# Shaping a nanobody against a Fis-like protein

The target is a putative Fis-like DNA-binding protein from Hahellaceae.

Target sequence: MNTETLASSTTESLADTGRPSCQLYVDQKDKPGTLRDSVDQSLARYFGQLDGLEVRDIYNMVLSEVEAPLMEQTLRFTRNNQTRAAEILGLNRGTLRKKLKQYGLL

Starting nanobody: QVQLQESGGGLVQAGGSLRLSCAASGTISSFRRTGWYRQAPGKERELVAGIYFGGGTLYADSVKSRFTISRDNAKNTVYLQMNSLKPEDTAVYYCAASREVFTENLYWGQGTQVTVSS

Co-folded model of the target and the binder:
Amino acid sequence: MNTETLASSTTESLADTGRPSCQLYVDQKDKPGTLRDSVDQSLARYFGQLDGLEVRDIYNMVLSEVEAPLMEQTLRFTRNNQTRAAEILGLNRGTLRKKLKQYGLL
Amino acid sequence: QVQLQESGGGLVQAGGSLRLSCAASGTISSFRRTGWYRQAPGKERELVAGIYFGGGTLYADSVKSRFTISRDNAKNTVYLQMNSLKPEDTAVYYCAASREVFTENLYWGQGTQVTVSS
């Protein structure tokens, strides 16, 4: 059984973090973290592991690692309503479907 | 489940070339990273080359400029073109894939032997 510990720190009041949903707030530890911090930490670990390796052309790979969960979580939020997902994301329906196919979410 | 099947290994003279293929039973484009590892006798398995969703690549310094990784999503296949082969390239070559970019959780093929004679 998974016990969730709600961080009741007073420092969270600015973001109205009493809501159960994450609002770009991903750190589950003692200090607030952001989506940006999570990406930064992952990339720092990634680059730190590249000793002896040559890496090229990772721009789209890195961006897609954020875009894919954005698509997936938006679909979950709308219960797979693609019209509503497109509205939330600010994409036209055709663009959304192309990206969903690209990420294997369709 | 996901199955990875390597082919194209064999015996080749130093300076020669081989092309390895890895066919996936699932959709290869659903993986965030696909690549090749190798293990020589008495050594640990090492990354040789990788290709990411979105097209980025990585190569071990020991094989850069000689090896080229590529992916054909329509054929659900990843390739390793190995040129200018050296005896030290002798190893079992494994196809591997991950659903995560920055991970050690890999699906593995069974391996294919590459032997480079001097």

The site combines helical surfaces, including target R45, Y46, M61 and E65, with a short strand running from E54 to R56. Numbering is sequential along each chain, not an antibody scheme. All structures and binding outcomes here are predictions, with no measurements behind them. Each mutant is built from the current lead and compared with it.

## T to L at position 103, E to D at position 104

What do these neighbouring CDR3 substitutions do? Predicted affinity increases, making this mutant the current lead. Where binder T103 had no steady contact, L103 packs against target Q49 and forms a backbone hydrogen bond to it. The shorter D104 keeps the salt bridge to target R45. Binder F102 also gains packing on R45, while binder F53 loses its contacts with target S64, Q102 and Y103.

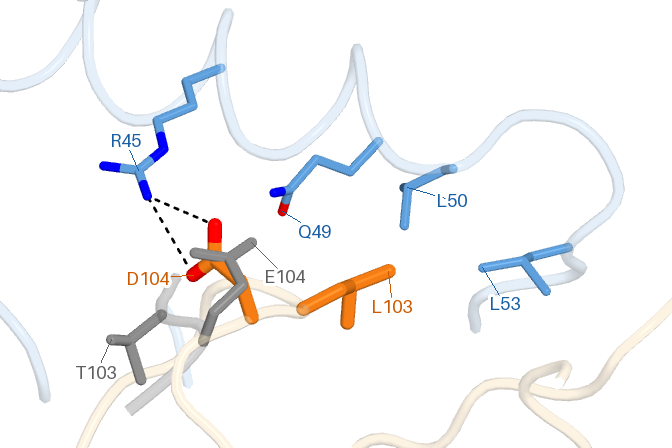
Binder T to L at 103 and E to D at 104, with old side chains gray, new ones orange, and target R45, Q49, L50 and L53 blue. These views use one predicted model apiece and draw its polar contacts as dashes; a bond that most other predictions lack is treated as absent in the text.

## V to N at position 101, F to Y at position 102

How does a more polar CDR3 fare? It is a poorer predicted binder. N101 keeps valine's packing on target M61 and E65 and adds a hydrogen bond to E65. Y102 hydrogen-bonds to target R45 but gives up phenylalanine's packing on S42, R45 and Y46. The new bonds probably fail to repay that lost burial.

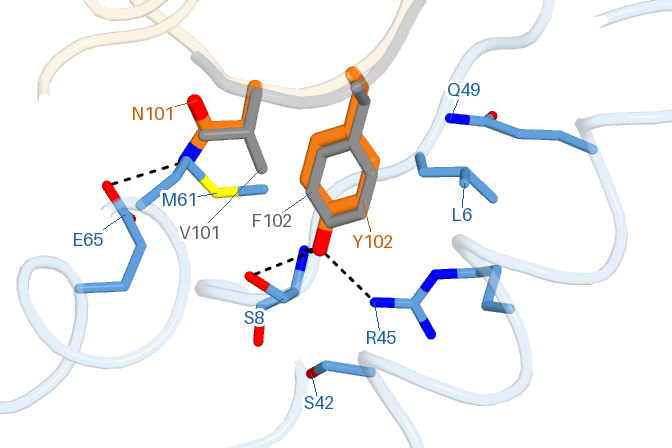
Binder V to N at 101 and F to Y at 102, near target S42, R45, M61 and E65.

## G to K at position 55, T to S at position 57

What happens when CDR2 takes a lysine and a serine? The predicted loss is large, and the complex cannot be modelled confidently. In the lead, G55 only grazes target D57 and M61, while T57 pairs backbone to backbone with target R56. Either substitution might disturb the loop's shape.

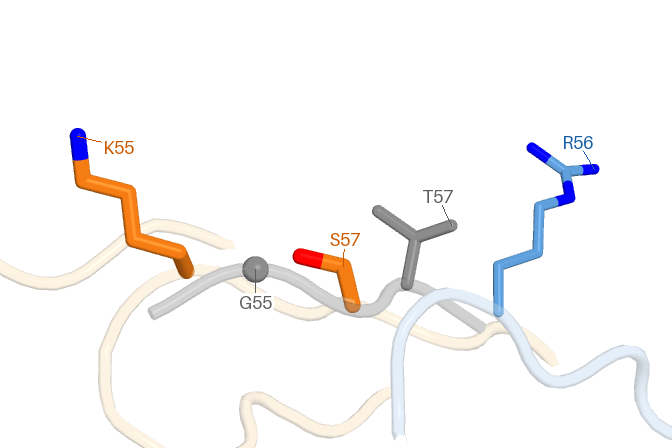
Binder G to K at 55 and T to S at 57, with target R56.

## G to R at position 55, L to I at position 103

And arginine in CDR2, with isoleucine in CDR3? The pair is predicted to weaken binding. R55 merely brushes target D57, forming no salt bridge. I103 loses leucine's hold on target Q49, and binder F102 and D104 let go of target R45. New contacts with target S64 and L53 apparently do not compensate.

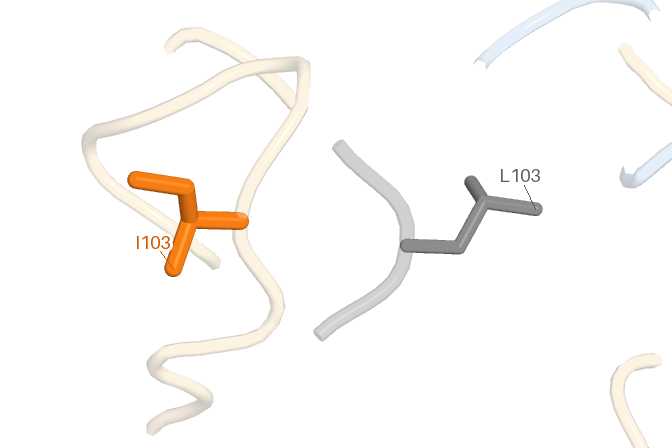
Binder L to I at 103, with the old binder laid onto the new pose and no target residue close enough to draw.

## Y to F at position 52, L to I at position 103

Do two conservative swaps matter? Predicted affinity decreases, and the pose becomes uncertain. Binder Y52 in CDR2 hydrogen-bonds to target Y46 and packs on Y46, I58 and M61. Phenylalanine keeps the ring but lacks the hydroxyl, a plausible cost, though I103 may also contribute.

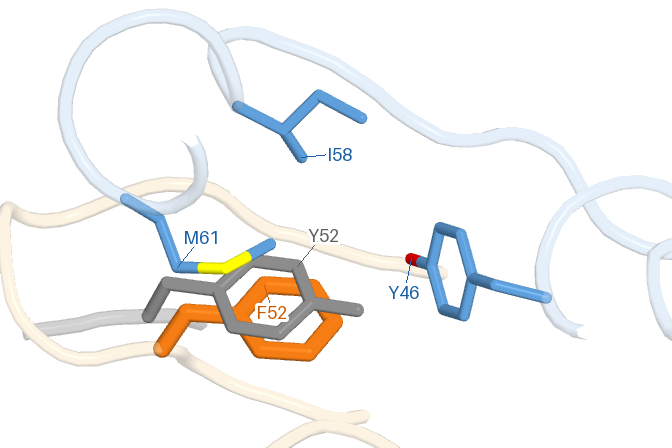
Binder Y to F at 52, with target Y46, I58 and M61.

## G to Q at position 56, F to W at position 102

What comes of enlarging a residue in both CDR2 and CDR3? This is predicted to be very damaging, leaving no reliable pose. Binder G56 makes a backbone hydrogen bond with target D57, which may depend on glycine's flexibility. Tryptophan may also be too bulky for the spot F102 fills against target S42, R45 and Y46.

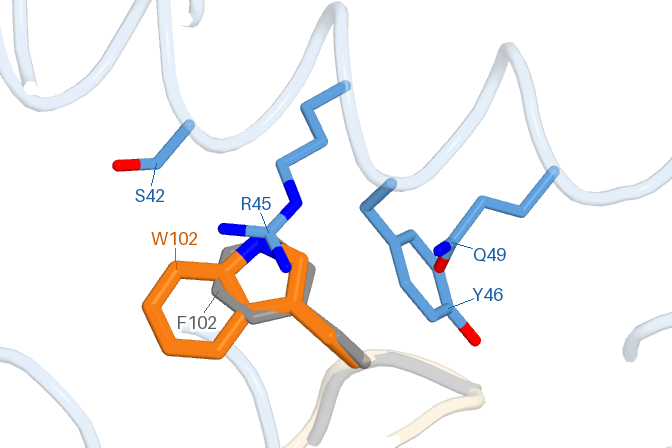
Binder F to W at 102, laid onto the earlier pose beside target S42, R45, Y46 and Q49.

## Y to H at position 52, L to I at position 103

How does histidine fare alongside I103? The mutant is a far poorer predicted binder, with no trustworthy placement. Both Y52's bond to target Y46 and L103's packing on target Q49 are at stake. Histidine can still hydrogen-bond, and this pair cannot tell us which substitution is responsible.

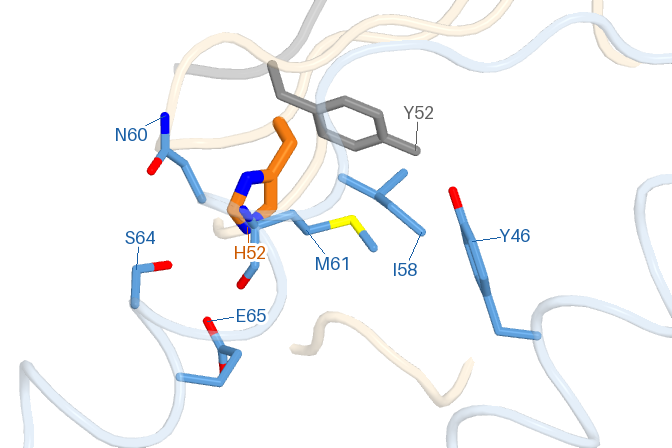
Binder Y to H at 52, near target Y46, I58 and M61.

## L to I at position 58, D to Y at position 104

What if a leucine is reshaped and an acid turns aromatic? Predicted affinity falls sharply, and no confident model emerges. Tyrosine cannot reproduce D104's salt bridge to target R45. In CDR2, isoleucine branches closer to the backbone than leucine does, which may spoil L58's fit against target V55.

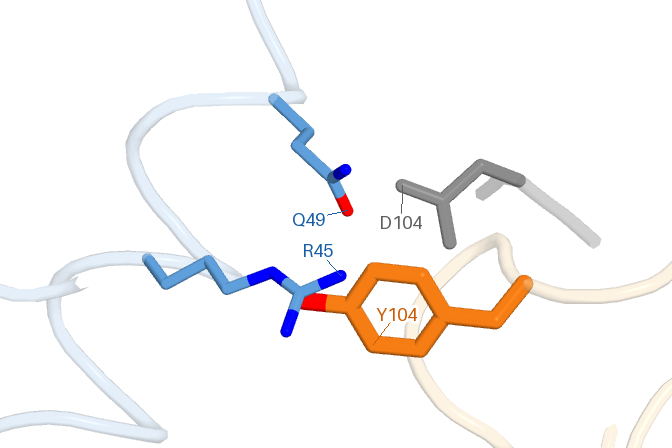
Binder D to Y at 104, laid onto the earlier pose beside target R45 and Q49.

## L to I at position 58, V to R at position 101

Does I58 behave differently with arginine in CDR3? The result is another large predicted loss without a dependable pose. Binder V101 packs on target M61 and E65. Arginine could in principle pair with E65, but its length and charge may not suit the space beside M61, and I58 remains a suspect.

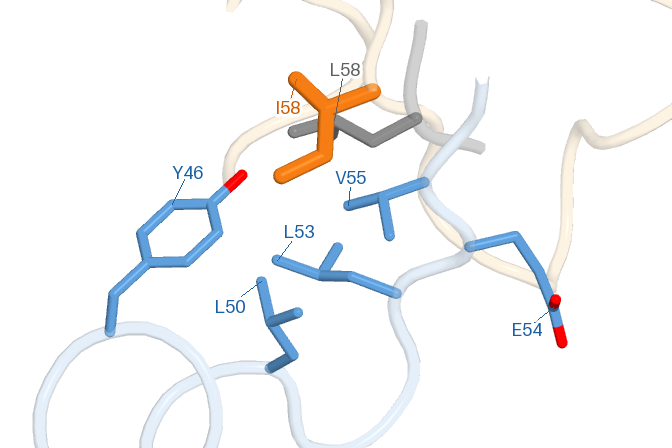
Binder L to I at 58, near target L50, L53 and V55.

## T to N at position 57, F to V at position 102

What follows from asparagine in CDR2 and valine in CDR3? Binding is predicted to weaken. N57 preserves the backbone bond to target R56, but V102 only skims target R45 and Q49. Losing the ring that covered S42, R45 and Y46 is the likelier cause.

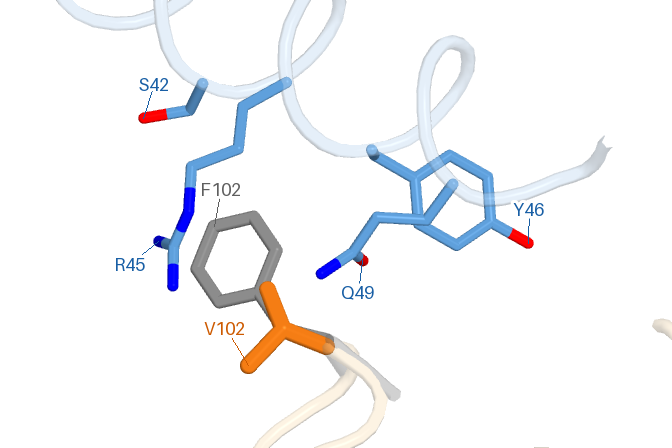
Binder F to V at 102, with target S42, R45, Y46 and Q49.

## G to L at position 56, F to M at position 102

How are two hydrophobic replacements received? They bring a steep predicted loss and an unresolved pose. Methionine lacks the flat face that F102 presents to the target helix, and leucine may strain the backbone where G56 meets target D57.

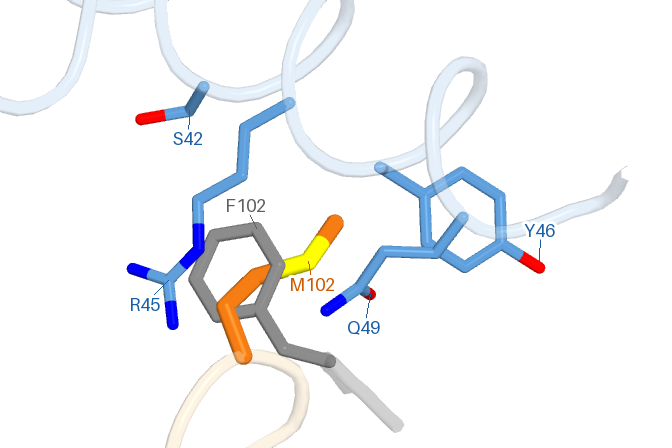
Binder F to M at 102, laid onto the earlier pose beside target S42, R45, Y46 and Q49.

## Y to L at position 52, L to V at position 58

What does trimming two CDR2 side chains do? It is predicted to weaken binding greatly, and the model cannot settle on a pose. L52 offers neither a ring nor a hydrogen-bonding group to target Y46, while V58 may be too short to pack on target V55.

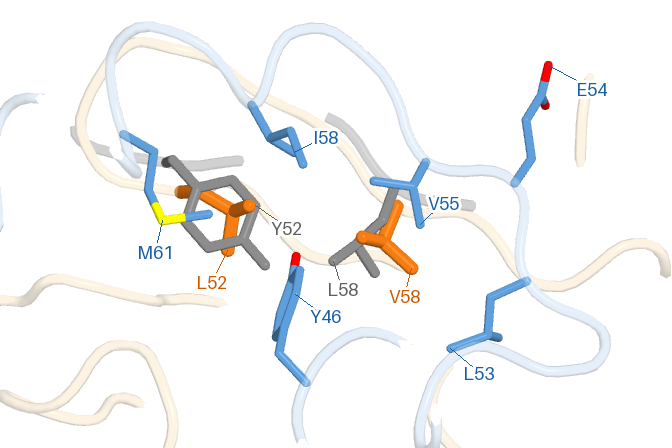
Binder Y to L at 52 and L to V at 58, near target Y46, V55, I58 and M61.

## L to N at position 58, Y to H at position 59

How do polar substitutions along the CDR2 strand fare? Predicted affinity drops heavily, with no credible pose. Asparagine is probably a poor replacement for leucine against hydrophobic target V55. Binder Y59 bonds to target E54 through its backbone, so histidine's role is harder to judge.

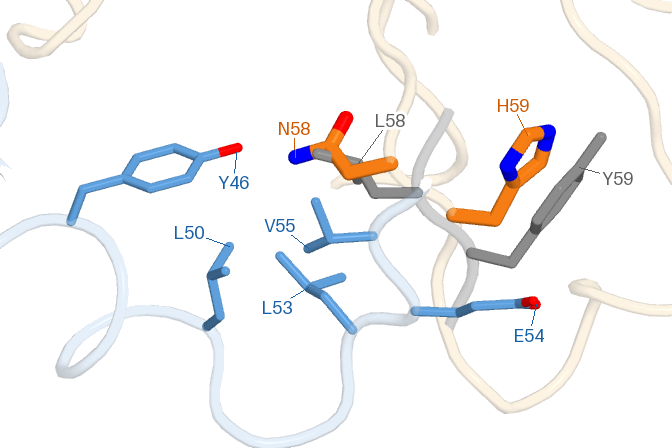
Binder L to N at 58 and Y to H at 59, near target L53, E54 and V55.

## V to A at position 101, L to G at position 103

What happens when CDR3 sheds bulk? The pair is predicted to be tolerated, with about the same affinity, and the lead stays. A101 still packs on target M61 and E65. G103 loses target Q49, and binder F102 and D104 lose R45. New packing may offset this: F102 reaches target M61, and binder F53 reaches target S64 and Y103.

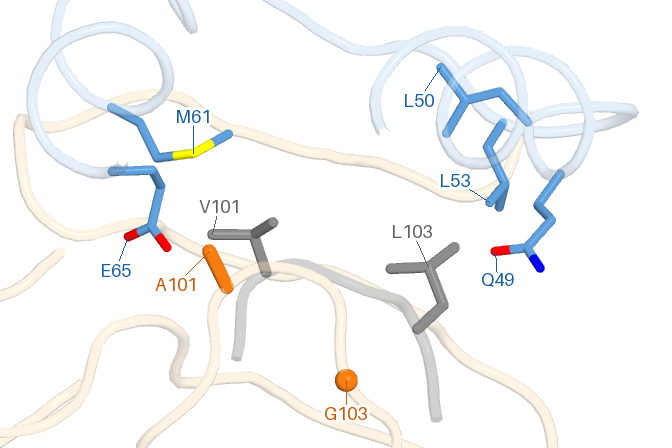
Binder V to A at 101 and L to G at 103, near target Q49, M61 and E65.

## R to F at position 32, G to P at position 56

What about phenylalanine in CDR1 and proline in CDR2? The mutant is a much poorer predicted binder whose pose is unclear. Phenylalanine cannot make R32's salt bridge to target E65. Proline stiffens the backbone and has no amide hydrogen, which may disrupt G56's pairing with target D57.

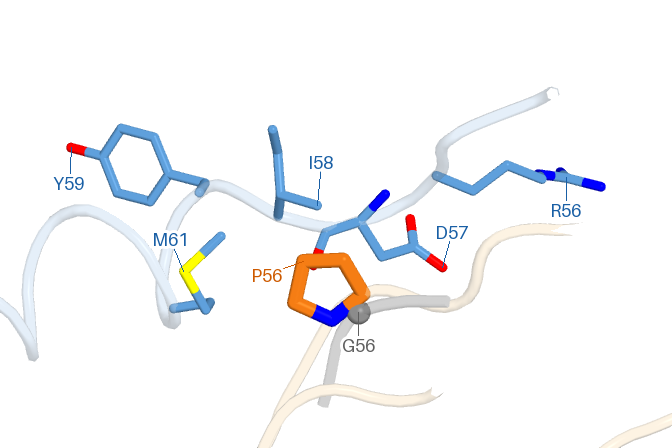
Binder G to P at 56, laid onto the earlier pose near target R56, D57 and I58.

## S to R at position 30, V to I at position 101

How do larger residues in CDR1 and CDR3 fare? They give a predicted gain, and this mutant becomes the current lead. I101 keeps valine's contacts with target M61 and E65 and also reaches Y46, suggesting that its extra carbon fills available space. Neither serine nor arginine at 30 contacts the target steadily, though an indirect contribution is possible.

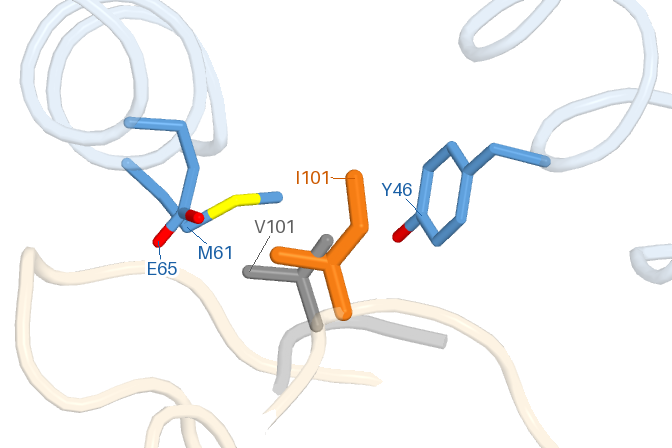
Binder V to I at 101, with target Y46, M61 and E65.

## L to I at position 103, D to I at position 104

What do two adjacent isoleucines do in CDR3? They are predicted to be severely damaging, and no pose is convincing. In this lead, D104 forms both a salt bridge to target R45 and a hydrogen bond to target Q49. An isoleucine side chain can make neither, and I103 may again loosen the hold on Q49.

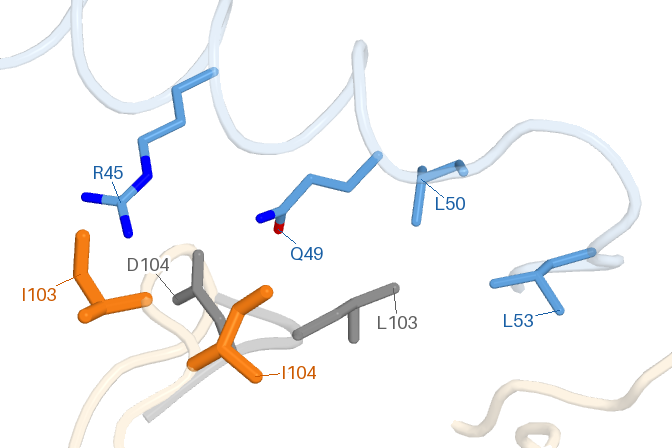
Binder L to I at 103 and D to I at 104, laid onto the earlier pose near target R45 and Q49.

## R to Y at position 33, Y to H at position 52

How does H52 fare with a CDR1 substitution as its partner? The pair is predicted to be advantageous and becomes the current lead. H52 keeps tyrosine's hydrogen bond to target Y46 and its packing on Y46 and M61. Position 33 makes no steady contact before or after.

Binder G54 gains a backbone bond with target M61, and binder L58 adds packing on target L50 and L53, while binder D61 loses its backbone bond with target G52. The smaller ring may let CDR2 settle closer. Since H52 accompanied a large predicted loss with I103 on the previous lead, its context appears to matter.

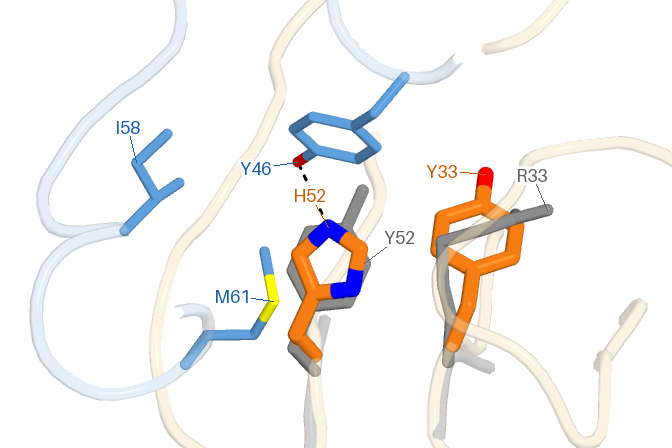
Binder R to Y at 33 and Y to H at 52, with target Y46, I58 and M61.

## G to D at position 56, F to E at position 102

What comes of introducing two acids? Predicted affinity decreases steeply, with no reliable pose. D56 replaces the glycine that pairs with target D57, bringing like charges close. E102 might attract target R45, but it gives up phenylalanine's broad packing surface.

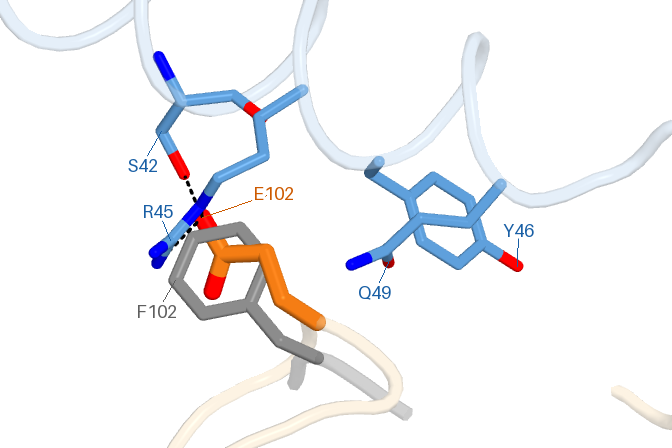
Binder F to E at 102, with target S42, R45, Y46 and Q49.

## What this target wants

The best design carries R30, Y33, H52, I101, L103 and D104. It is a far better predicted binder than the starting nanobody, with a moderately confident interface.

Final nanobody: QVQLQESGGGLVQAGGSLRLSCAASGTISRFRYTGWYRQAPGKERELVAGIHFGGGTLYADSVKSRFTISRDNAKNTVYLQMNSLKPEDTAVYYCAASREIFLDNLYWGQGTQVTVSS

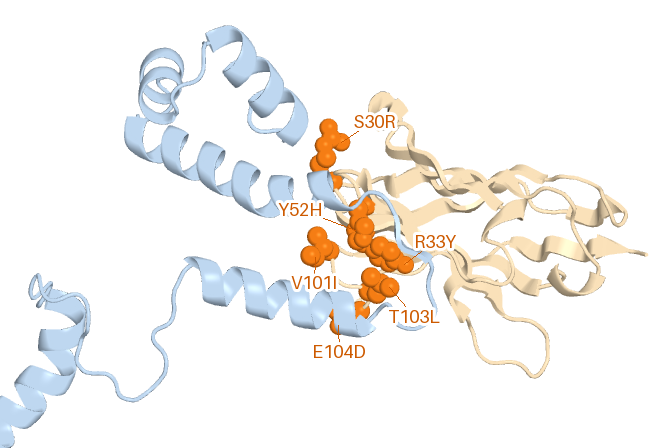
The final complex, with the target pale blue, the binder pale orange and side chains that differ from the start as orange spheres.

Substitutions came in pairs, so preferences at single positions are inferences. In CDR2, the predictions favor backbone pairing of binder G56, T57 and Y59 with target D57, R56 and E54. They also favor leucine at 58 against target L50, L53 and V55, and a hydrogen-bonding ring at 52 against target Y46.

In CDR3, they favor a modest hydrophobic residue at 101 against target Y46 and M61, phenylalanine at 102 across S42, R45 and Y46, and an acid at 104 for R45. Leucine suits 103, beside target Q49 and L50, although glycine is tolerated alongside A101. Outside these loops, binder R32 and K64 supply positive charges for target E65 and E54.

The predictions argue against replacing binder G56, L58 or F102, putting isoleucine at 103, placing a basic residue at 55, or removing the acid at 104. Every mutant that does so is a poorer predicted binder than its lead.